# Interface substitutions in a minibinder against an NAD(P)-binding domain-containing protein

The target was an NAD(P)-binding domain-containing protein.

Target sequence: MLVTGGTGTLGRAVVAELERSNVPARVLTRTPRQVETEQVHGDLTTGEGLHEAVDGVHAVIHCATHPTHPQDVDVAGTRRLLDVLSEVSPEAHLVHMSILGALANPLPYYRAKVAAETLVTGWEGRRTIVRATQFHDLVERLTRVSVGPFGLGVKGLRFASVDPVYVAGRLVDHALSEPRREPLELAGPEVLSAREIAVLTARIKGQPAPRLVPMPAVGAVLRALSRGSNLPGPGAERGGLPYAEWLAARVAAA

Starting binder sequence: MFQLLVIVYLAYGPDIDDFDDFKDLMKKFVDDYVEDEYSDELLKYVDEIDEEQIKESEEELEDIMQ

Modelled complex:
Amino acid sequence: MLVTGGTGTLGRAVVAELERSNVPARVLTRTPRQVETEQVHGDLTTGEGLHEAVDGVHAVIHCATHPTHPQDVDVAGTRRLLDVLSEVSPEAHLVHMSILGALANPLPYYRAKVAAETLVTGWEGRRTIVRATQFHDLVERLTRVSVGPFGLGVKGLRFASVDPVYVAGRLVDHALSEPRREPLELAGPEVLSAREIAVLTARIKGQPAPRLVPMPAVGAVLRALSRGSNLPGPGAERGGLPYAEWLAARVAAA
Amino acid sequence: MFQLLVIVYLAYGPDIDDFDDFKDLMKKFVDDYVEDEYSDELLKYVDEIDEEQIKESEEELEDIMQ
Repeated sequence: MLVTGGTGTLGRAVVAELERSNVPARVLTRTPRQVETEQVHGDLTTGEGLHEAVDGVHAVIHCATHPTHPQDVDVAGTRRLLDVLSEVSPEAHLVHMSILGALANPLPYYRAKVAAETLVTGWEGRRTIVRATQFHDLVERLTRVSVGPFGLGVKGLRFASVDPVYVAGRLVDHALSEPRREPLELAGPEVLSAREIAVLTARIKGQPAPRLVPMPAVGAVLRALSRGSNLPGPGAERGGLPYAEWLAARVAAA
Repeated sequence: MFQLLVIVYLAYGPDIDDFDDFKDLMKKFVDDYVEDEYSDELLKYVDEIDEEQIKESEEELEDIMQ
């Protein structure tokens, strides 16, 4: 099974899940290393190495993404991957990782995610689209004390953040199954405000409660988020460790 | 600083071409949108941010988003 983005937060969890399940994994990377998991050289932005990377694979878990260069990686890179799959491994199941709620938000990164989904949806091969909410890792970092003793509390900002280990397990399960026509939407088990996350984080880390400065949701992107554009609808699957349990486990392991 | 960087980017981001003026954007955001009770103390800490910290936060944002 080929994994793109195998060195990122989600991709590492996917590789770990494949290893636990004794499924052979091949990781696409620009800089292959001599490790137990097979790594293959390839570059989605140039197309280099993609033919060799997809050769003989039965499934691809496509996690490769770049928040600040998404037109090159997410859009053009996905186009190249689809073309090479059609040529080299047309029966392979492509599982495409996307972002829940991206359509409702004007952020350029989200527009690129929607564009990449459109490419995958229009592709004639075997494909499944998975959308997830923000990972716990991101929301923990976004809610840390930012400027001196102050945390910043954007009004209405909420998350149904999800454990990447749970998402990785679902990606692998679907990659080993028949393609599904409808997108799979995944979210964490709880909706927490940014304020609640900041307070929980300080408590679990044994830090003083943050001094939270209230702020309005300025601009179209923050307004969309404060209206809940990133929150799951009733059709989303909810799972994985809740934020507090996830963080406590990470603190204990440190 | 990371949180403020992300908030300012999300507030103005479609129109930001580079981060050279980012410290000035942070100051403007605090002055315009943060209540007076907090703004003077926050601006003091914003003044202490240097270009290396901004670059590090940008790189971290790229890494944490996958």

All structures and binding outcomes described here were predicted computationally rather than measured.

## Round 1. V34->P, E41->Y

Modeling suggested that, upon V34->P and E41->Y, the binder lost much of its affinity for the target. In the starting design, loop residue V34 lay against target M215, and E41 in helix 3 against target F150. The variant could not be placed reliably, so its contacts offered no explanation, although proline may have constrained the loop. The starting design remained the parent sequence.

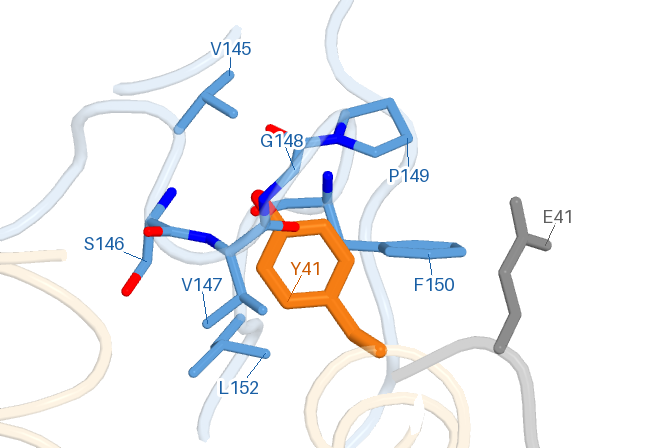
E41->Y overlaid on the parent's pose near target V147, P149 and F150, with the old side chain gray, the new one orange and target residues blue. Throughout, dashed lines are the polar contacts of just the one model drawn; the text goes by what most predictions agree on, which may be fewer bonds.

## Round 2. L10->E, I64->M

Under L10->E and I64->M, predicted binding was worse. L10 in helix 1 had sat among target L107, V221 and L222, while I64 in helix 4 met target D137, L138 and R141. No dependable pose emerged, but a carboxylate would probably be costly to bury in the hydrophobic surroundings of L10. Neither substitution was kept.

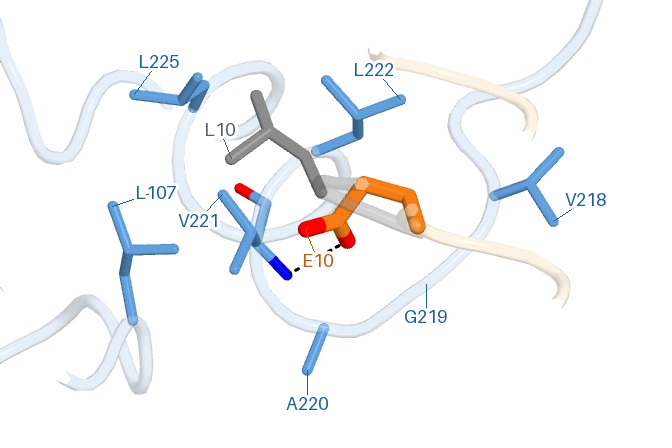
L10->E beside target L107, V221, L222 and L225.

## Round 3. F2->E, Q3->N, I7->Y, Q66->F

As for F2->E, Q3->N, I7->Y and Q66->F, the binder ended up binding worse in the model. In helix 1, E2 exchanged packing against target R141 and L142 for a salt bridge to target R144. N3 preserved the hydrogen bonds of Q3, and Y7 added one to the backbone of target L152. The terminal F66 moved from target F135 to P67, Y109, Y110 and L138, while binder M65 lost target P67 and Y109. The new contacts apparently did not repay the losses, and the parent sequence stood.

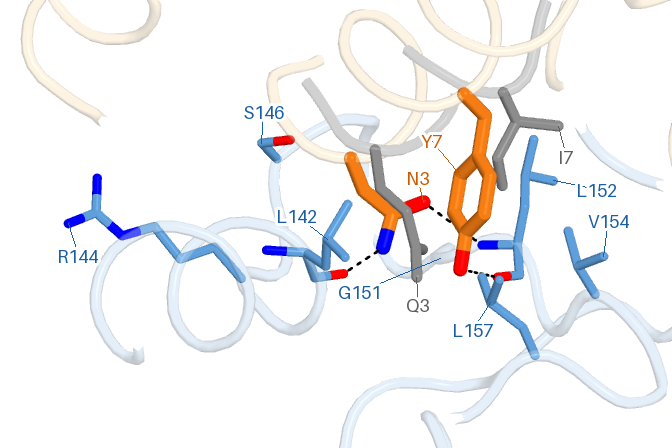
Q3->N and I7->Y among target L142, S146, L152 and V154.

## Round 4. F2->Y, L42->Q

The form carrying F2->Y and L42->Q was predicted to grip the target far less tightly. F2 had rested on target R141 and L142, and L42 in helix 3 on target V147 and F150. Both substitutions added polarity at largely nonpolar contacts, a plausible cause that could not be checked without a credible pose. Both were discarded.

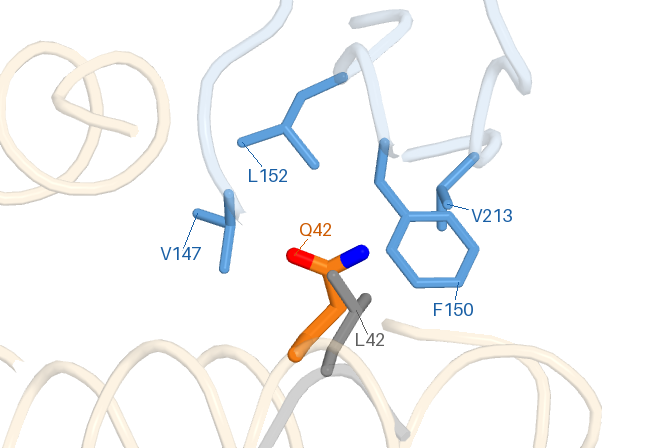
L42->Q overlaid on the parent's pose near target V147, F150 and V213.

## Round 5. Y33->G, E41->A, Y45->Q, I64->V

Modeling suggested that the binder lost affinity upon Y33->G, E41->A, Y45->Q and I64->V. Y33 in helix 2 had covered target P216 and V218, and Y45 in helix 3 had covered target V147 and G148. All four side chains became smaller, which probably removed packing surface, although the variant's placement was uncertain. The parent sequence was retained.

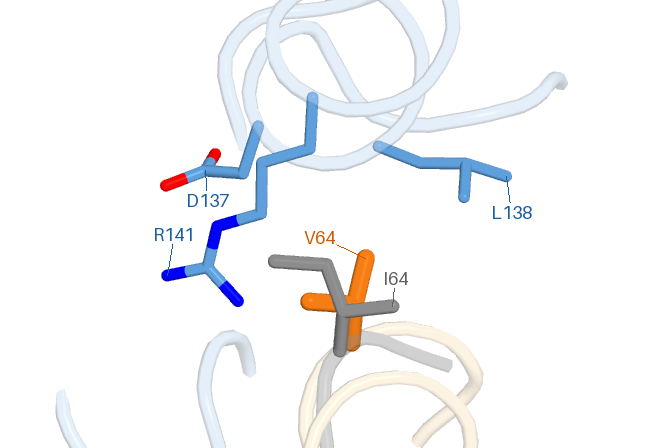
I64->V beside target D137, L138 and R141.

## Round 6. A11->V, F29->L, Y33->N, M65->F

Under A11->V, F29->L, Y33->N and M65->F, predicted binding was better. V11 in helix 1 kept alanine's contact with target V218 and also reached L222. In helix 2, L29 held target M215 but released V218, while N33 shifted from target P216 and V218 to M215 and V218. In the C-terminal loop, F65 met target P67, Y109 and L138, as methionine had.

Fuller hydrophobic packing by valine and the more rigid aromatic side chain may both have helped, but their effects could not be separated from the others. All four substitutions entered the parent sequence.

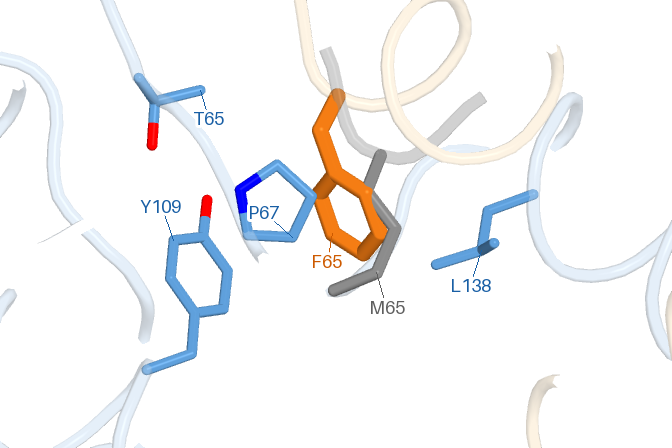
M65->F among target P67, Y109 and L138.

## Round 7. Q3->I, E60->Y

With Q3->I and E60->Y, the binder ended up with far worse predicted binding. Q3 had hydrogen-bonded to target S146 and the backbone of target L142 and L152, and E60 in helix 4 had formed a salt bridge with target R141. The new pose was unresolved, but isoleucine lacks the amide and tyrosine the charge needed for those interactions. Neither was carried forward.

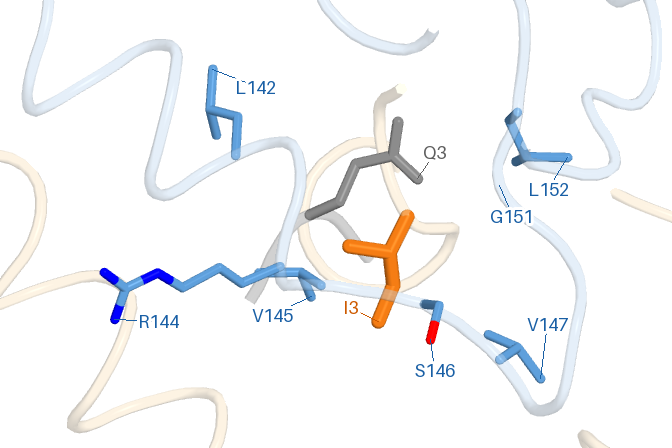
Q3->I near target L142, S146 and L152.

## Round 8. Y9->F, Y45->E

The Y9->F, Y45->E form was expected to hold the target much less tightly. Y9 in helix 1 had touched target L107 and hydrogen-bonded to the backbone of target P67, while Y45 lay along target V147 to F150. Losing the hydroxyl at one site and replacing a broad ring with a charge at the other may both have mattered, although no trustworthy structure was obtained. The parent sequence stood.

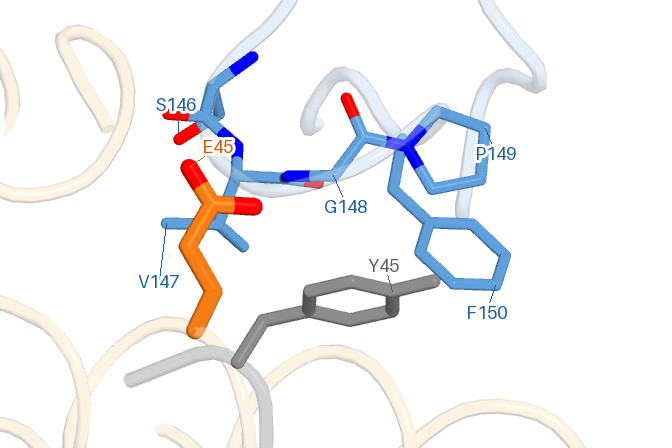
Y45->E overlaid on the parent's pose along target V147, G148, P149 and F150.

## Round 9. F2->D, Q3->T, N33->I, V34->F

Modeling indicated a large loss of affinity upon F2->D, Q3->T, N33->I and V34->F. F2 had nestled against target L138, R141 and L142, N33 against target M215 and V218, and V34 against target V213. The model found no convincing arrangement for the variant. Aspartate presumably could not replace the ring's packing, and threonine may have been too short for the hydrogen bonds of Q3. The set was dropped.

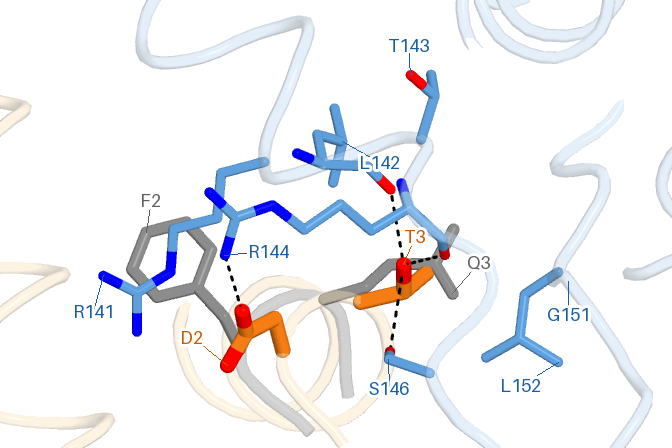
F2->D and Q3->T near target R141, L142, S146 and L152.

## Round 10. M1->R, F2->Y

Under M1->R and F2->Y, computed binding was worse. At the N-terminus, R1 kept methionine's main-chain hydrogen bond with target S146. Y2, however, retained only target R141, losing L138 and L142, and binder Y9 lost its hydrogen bond to target P67. This suggested that a hydroxyl was poorly accommodated beside the two leucines, although a cost from R1 could not be excluded. Neither substitution was kept.

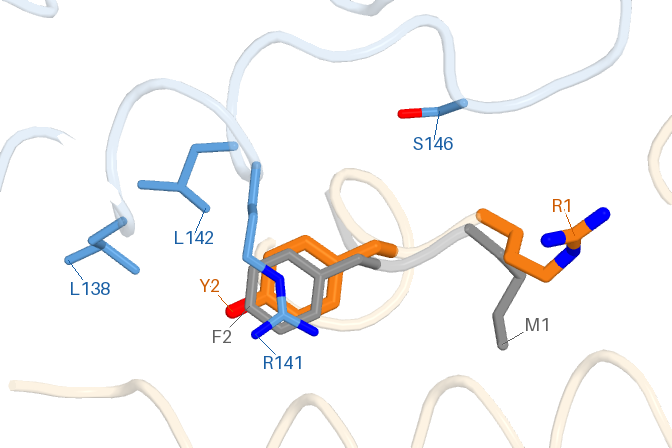
M1->R and F2->Y beside target L138, R141, L142 and S146.

## Round 11. V34->I, L42->I

As for V34->I and L42->I, the binder was predicted to bind about as well as before. I34 kept target V213 and added M215, while I42 reproduced leucine's contacts with target F150 and V213. This nonpolar surface appeared to tolerate exchanges between similar aliphatic side chains. With no clear gain, the parent sequence was unchanged.

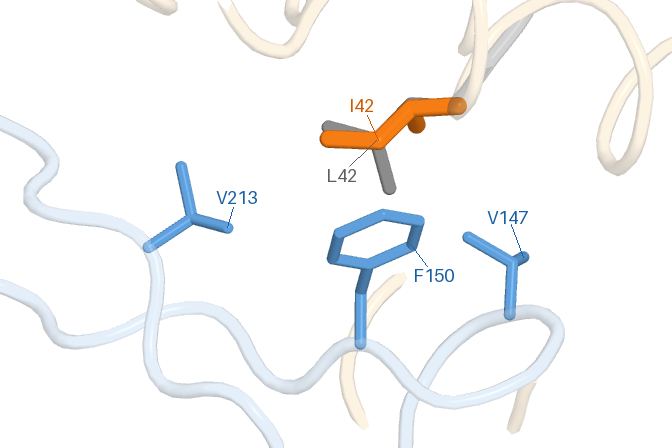
L42->I beside target V147, F150 and V213.

## Round 12. L10->M, E37->K

The form with L10->M and E37->K was predicted to grip the target more tightly. M10 stayed on target V221 and L222 and exchanged target L107 for L225. Binder L4 and L42 regained target V147, while Y9 lost target P67 and L107. Position 37 in helix 3 made no persistent contact before or after. Flexible methionine may have fitted the hydrophobic patch better, but an indirect effect of the charge reversal was also possible. Both joined the parent sequence.

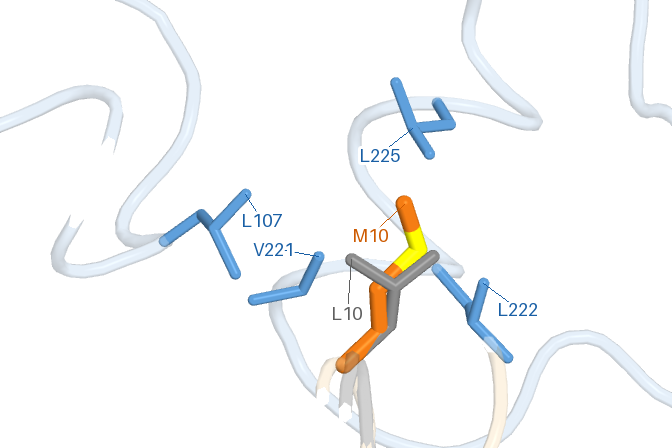
L10->M among target L107, V221, L222 and L225.

## Round 13. E58->L, D63->E

Modeling suggested that, upon E58->L and D63->E, the binder gained affinity. In helix 4, D63 had hydrogen-bonded through its backbone to target T9, whereas E63 formed a salt bridge with target R12, plausibly because of its longer reach. Binder Y9 also recovered target P67 and L107. Neither residue at position 58 engaged the target consistently, so any contribution there was probably indirect. Both substitutions were carried forward.

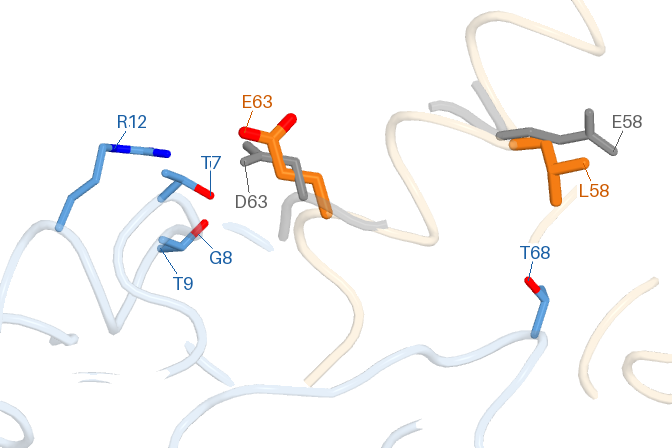
D63->E and E58->L with target T9, R12 and T68.

## Round 14. F2->P, L42->R, I64->L, F65->Q

Under F2->P, L42->R, I64->L and F65->Q, predicted binding was far worse. F65 had sat among target P67, L107, Y109 and L138, with I64 against target L138 and R141. No reliable complex was produced, but removing the rings of F2 and F65 and bringing a charge toward target F150 and V213 probably weakened several hydrophobic contacts at once. The parent sequence was retained.

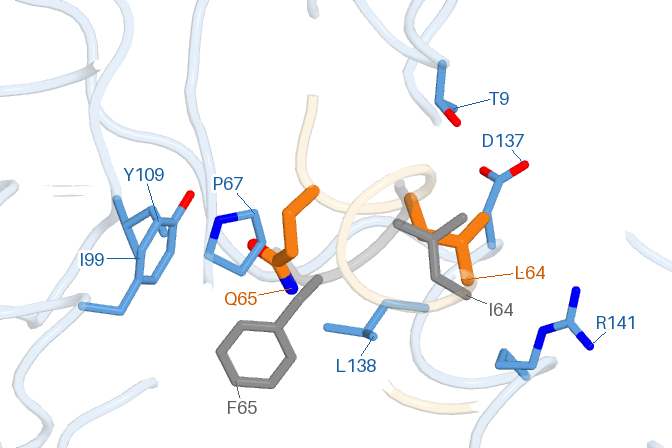
F65->Q and I64->L near target P67, Y109, L138 and R141.

## Round 15. F2->E, Q3->E, L4->T, V46->I

With F2->E, Q3->E, L4->T and V46->I, the binder ended up binding much worse in the model. L4 had hydrogen-bonded to target S146 through its backbone, and V46 in helix 3 had only grazed target V147. The new contacts were indeterminate, but the glutamates were likely liabilities: E2 replaced a hydrophobic ring, and E3 could not donate hydrogen bonds as the glutamine amide had. None was adopted.

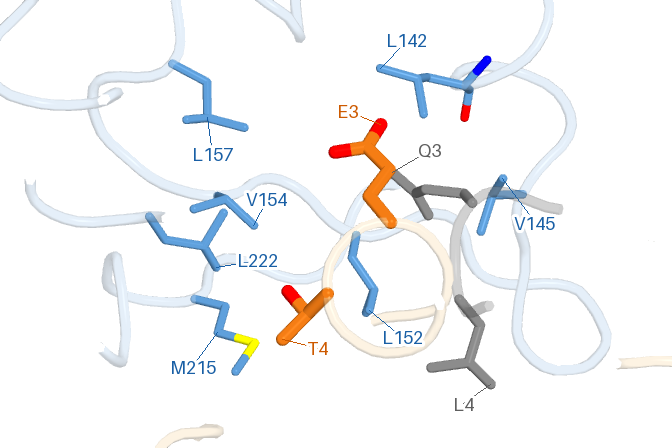
Q3->E and L4->T with target L142, V145, L152 and V154.

## Round 16. V11->Y, L29->A, I64->V, Q66->W

The form bearing V11->Y, L29->A, I64->V and Q66->W had a far weaker predicted grip on the target. Y11 added contacts with target M215 and P216. W66 gave up glutamine's hydrogen bonds to target S98 and F135 but made others to target Y110 and A132 to Q134. Meanwhile, A29 scarcely reached target M215, V64 lost target R141, and N33 lost target M215 and V218. The larger rings may have displaced neighbors while the smaller side chains left gaps. The parent sequence stood.

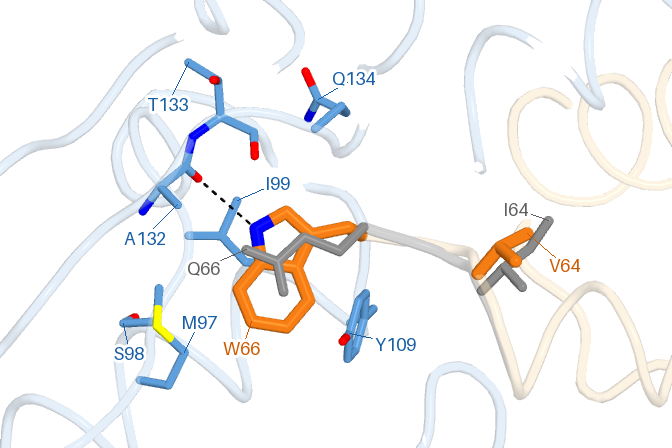
Q66->W and I64->V with target M97, S98, I99 and Q134.

## Round 17. V6->M, L42->T

Modeling pointed to lower affinity upon V6->M and L42->T. M6 in helix 1 touched target L142 as valine had, but binder F2 lost that contact, perhaps through crowding. T42 met target V147 in place of F150 and V213, suggesting that it was too small or polar to span them. Both substitutions were discarded.

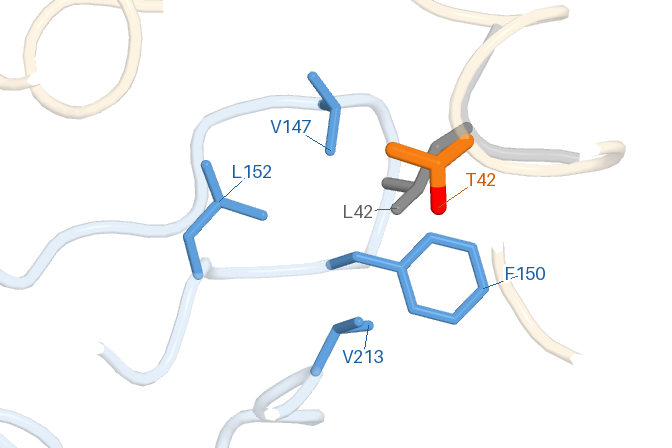
L42->T beside target V147, F150 and V213.

## Round 18. F2->W, N33->E, Y45->Q, E60->R

Under F2->W, N33->E, Y45->Q and E60->R, computed binding was far worse. W2 lost target L138 and L142, E33 lost target P216, and Q45 lost target P149 and F150. R60 abandoned the salt bridge with target R141, consistent with repulsion between like charges. Because every substituted position shed contacts, none could be singled out. The parent sequence was unchanged.

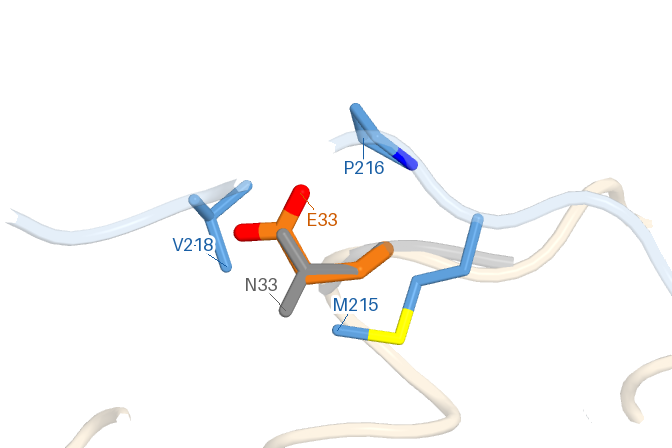
N33->E beside target M215, P216 and V218.

## The resulting design and the target's preferences

The best design came from round 13 and combined L10->M, A11->V, F29->L, Y33->N, E37->K, E58->L, D63->E and M65->F. It was predicted to bind far better than the starting design, with a confidently modeled interface.

Final binder sequence: MFQLLVIVYMVYGPDIDDFDDFKDLMKKLVDDNVEDKYSDELLKYVDEIDEEQIKESLEELEEIFQ

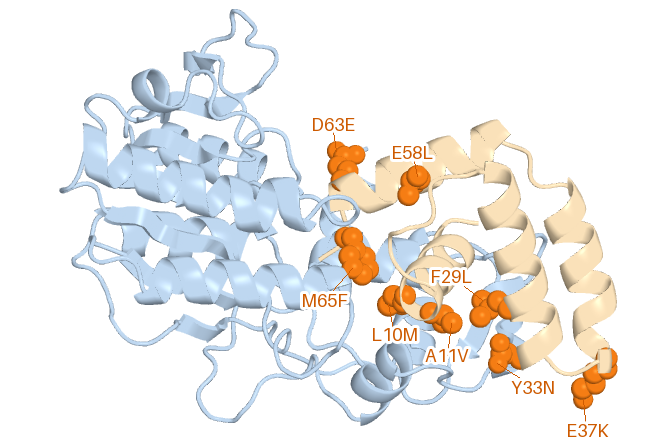
The final complex, with the target pale blue, the binder pale orange and side chains that differ from the start as orange spheres.

Since every round combined substitutions, preferences at single positions remained inferences. The predictions favored well-fitted hydrophobic side chains: F2 against target L138 and L142, M10 and V11 against target V218, V221 and L222, and I64 and F65 around target L138. Near target F150, they favored leucine or isoleucine at binder position 42 and tyrosine at 45, while L29 and N33 were compatible with the surface around target M215.

The favored polar contacts were the hydrogen bonds of binder Q3 to target L142, S146 and L152, and the salt bridges from binder E60 and E63 to target R141 and R12, respectively. The predictions argued against replacing F2, even with another aromatic residue, altering Q3 or E60, placing charged or polar groups at binder positions 10, 42 and 65, and shortening Y45 or I64. They did not reward new contacts from bulky side chains when existing packing was lost alongside them.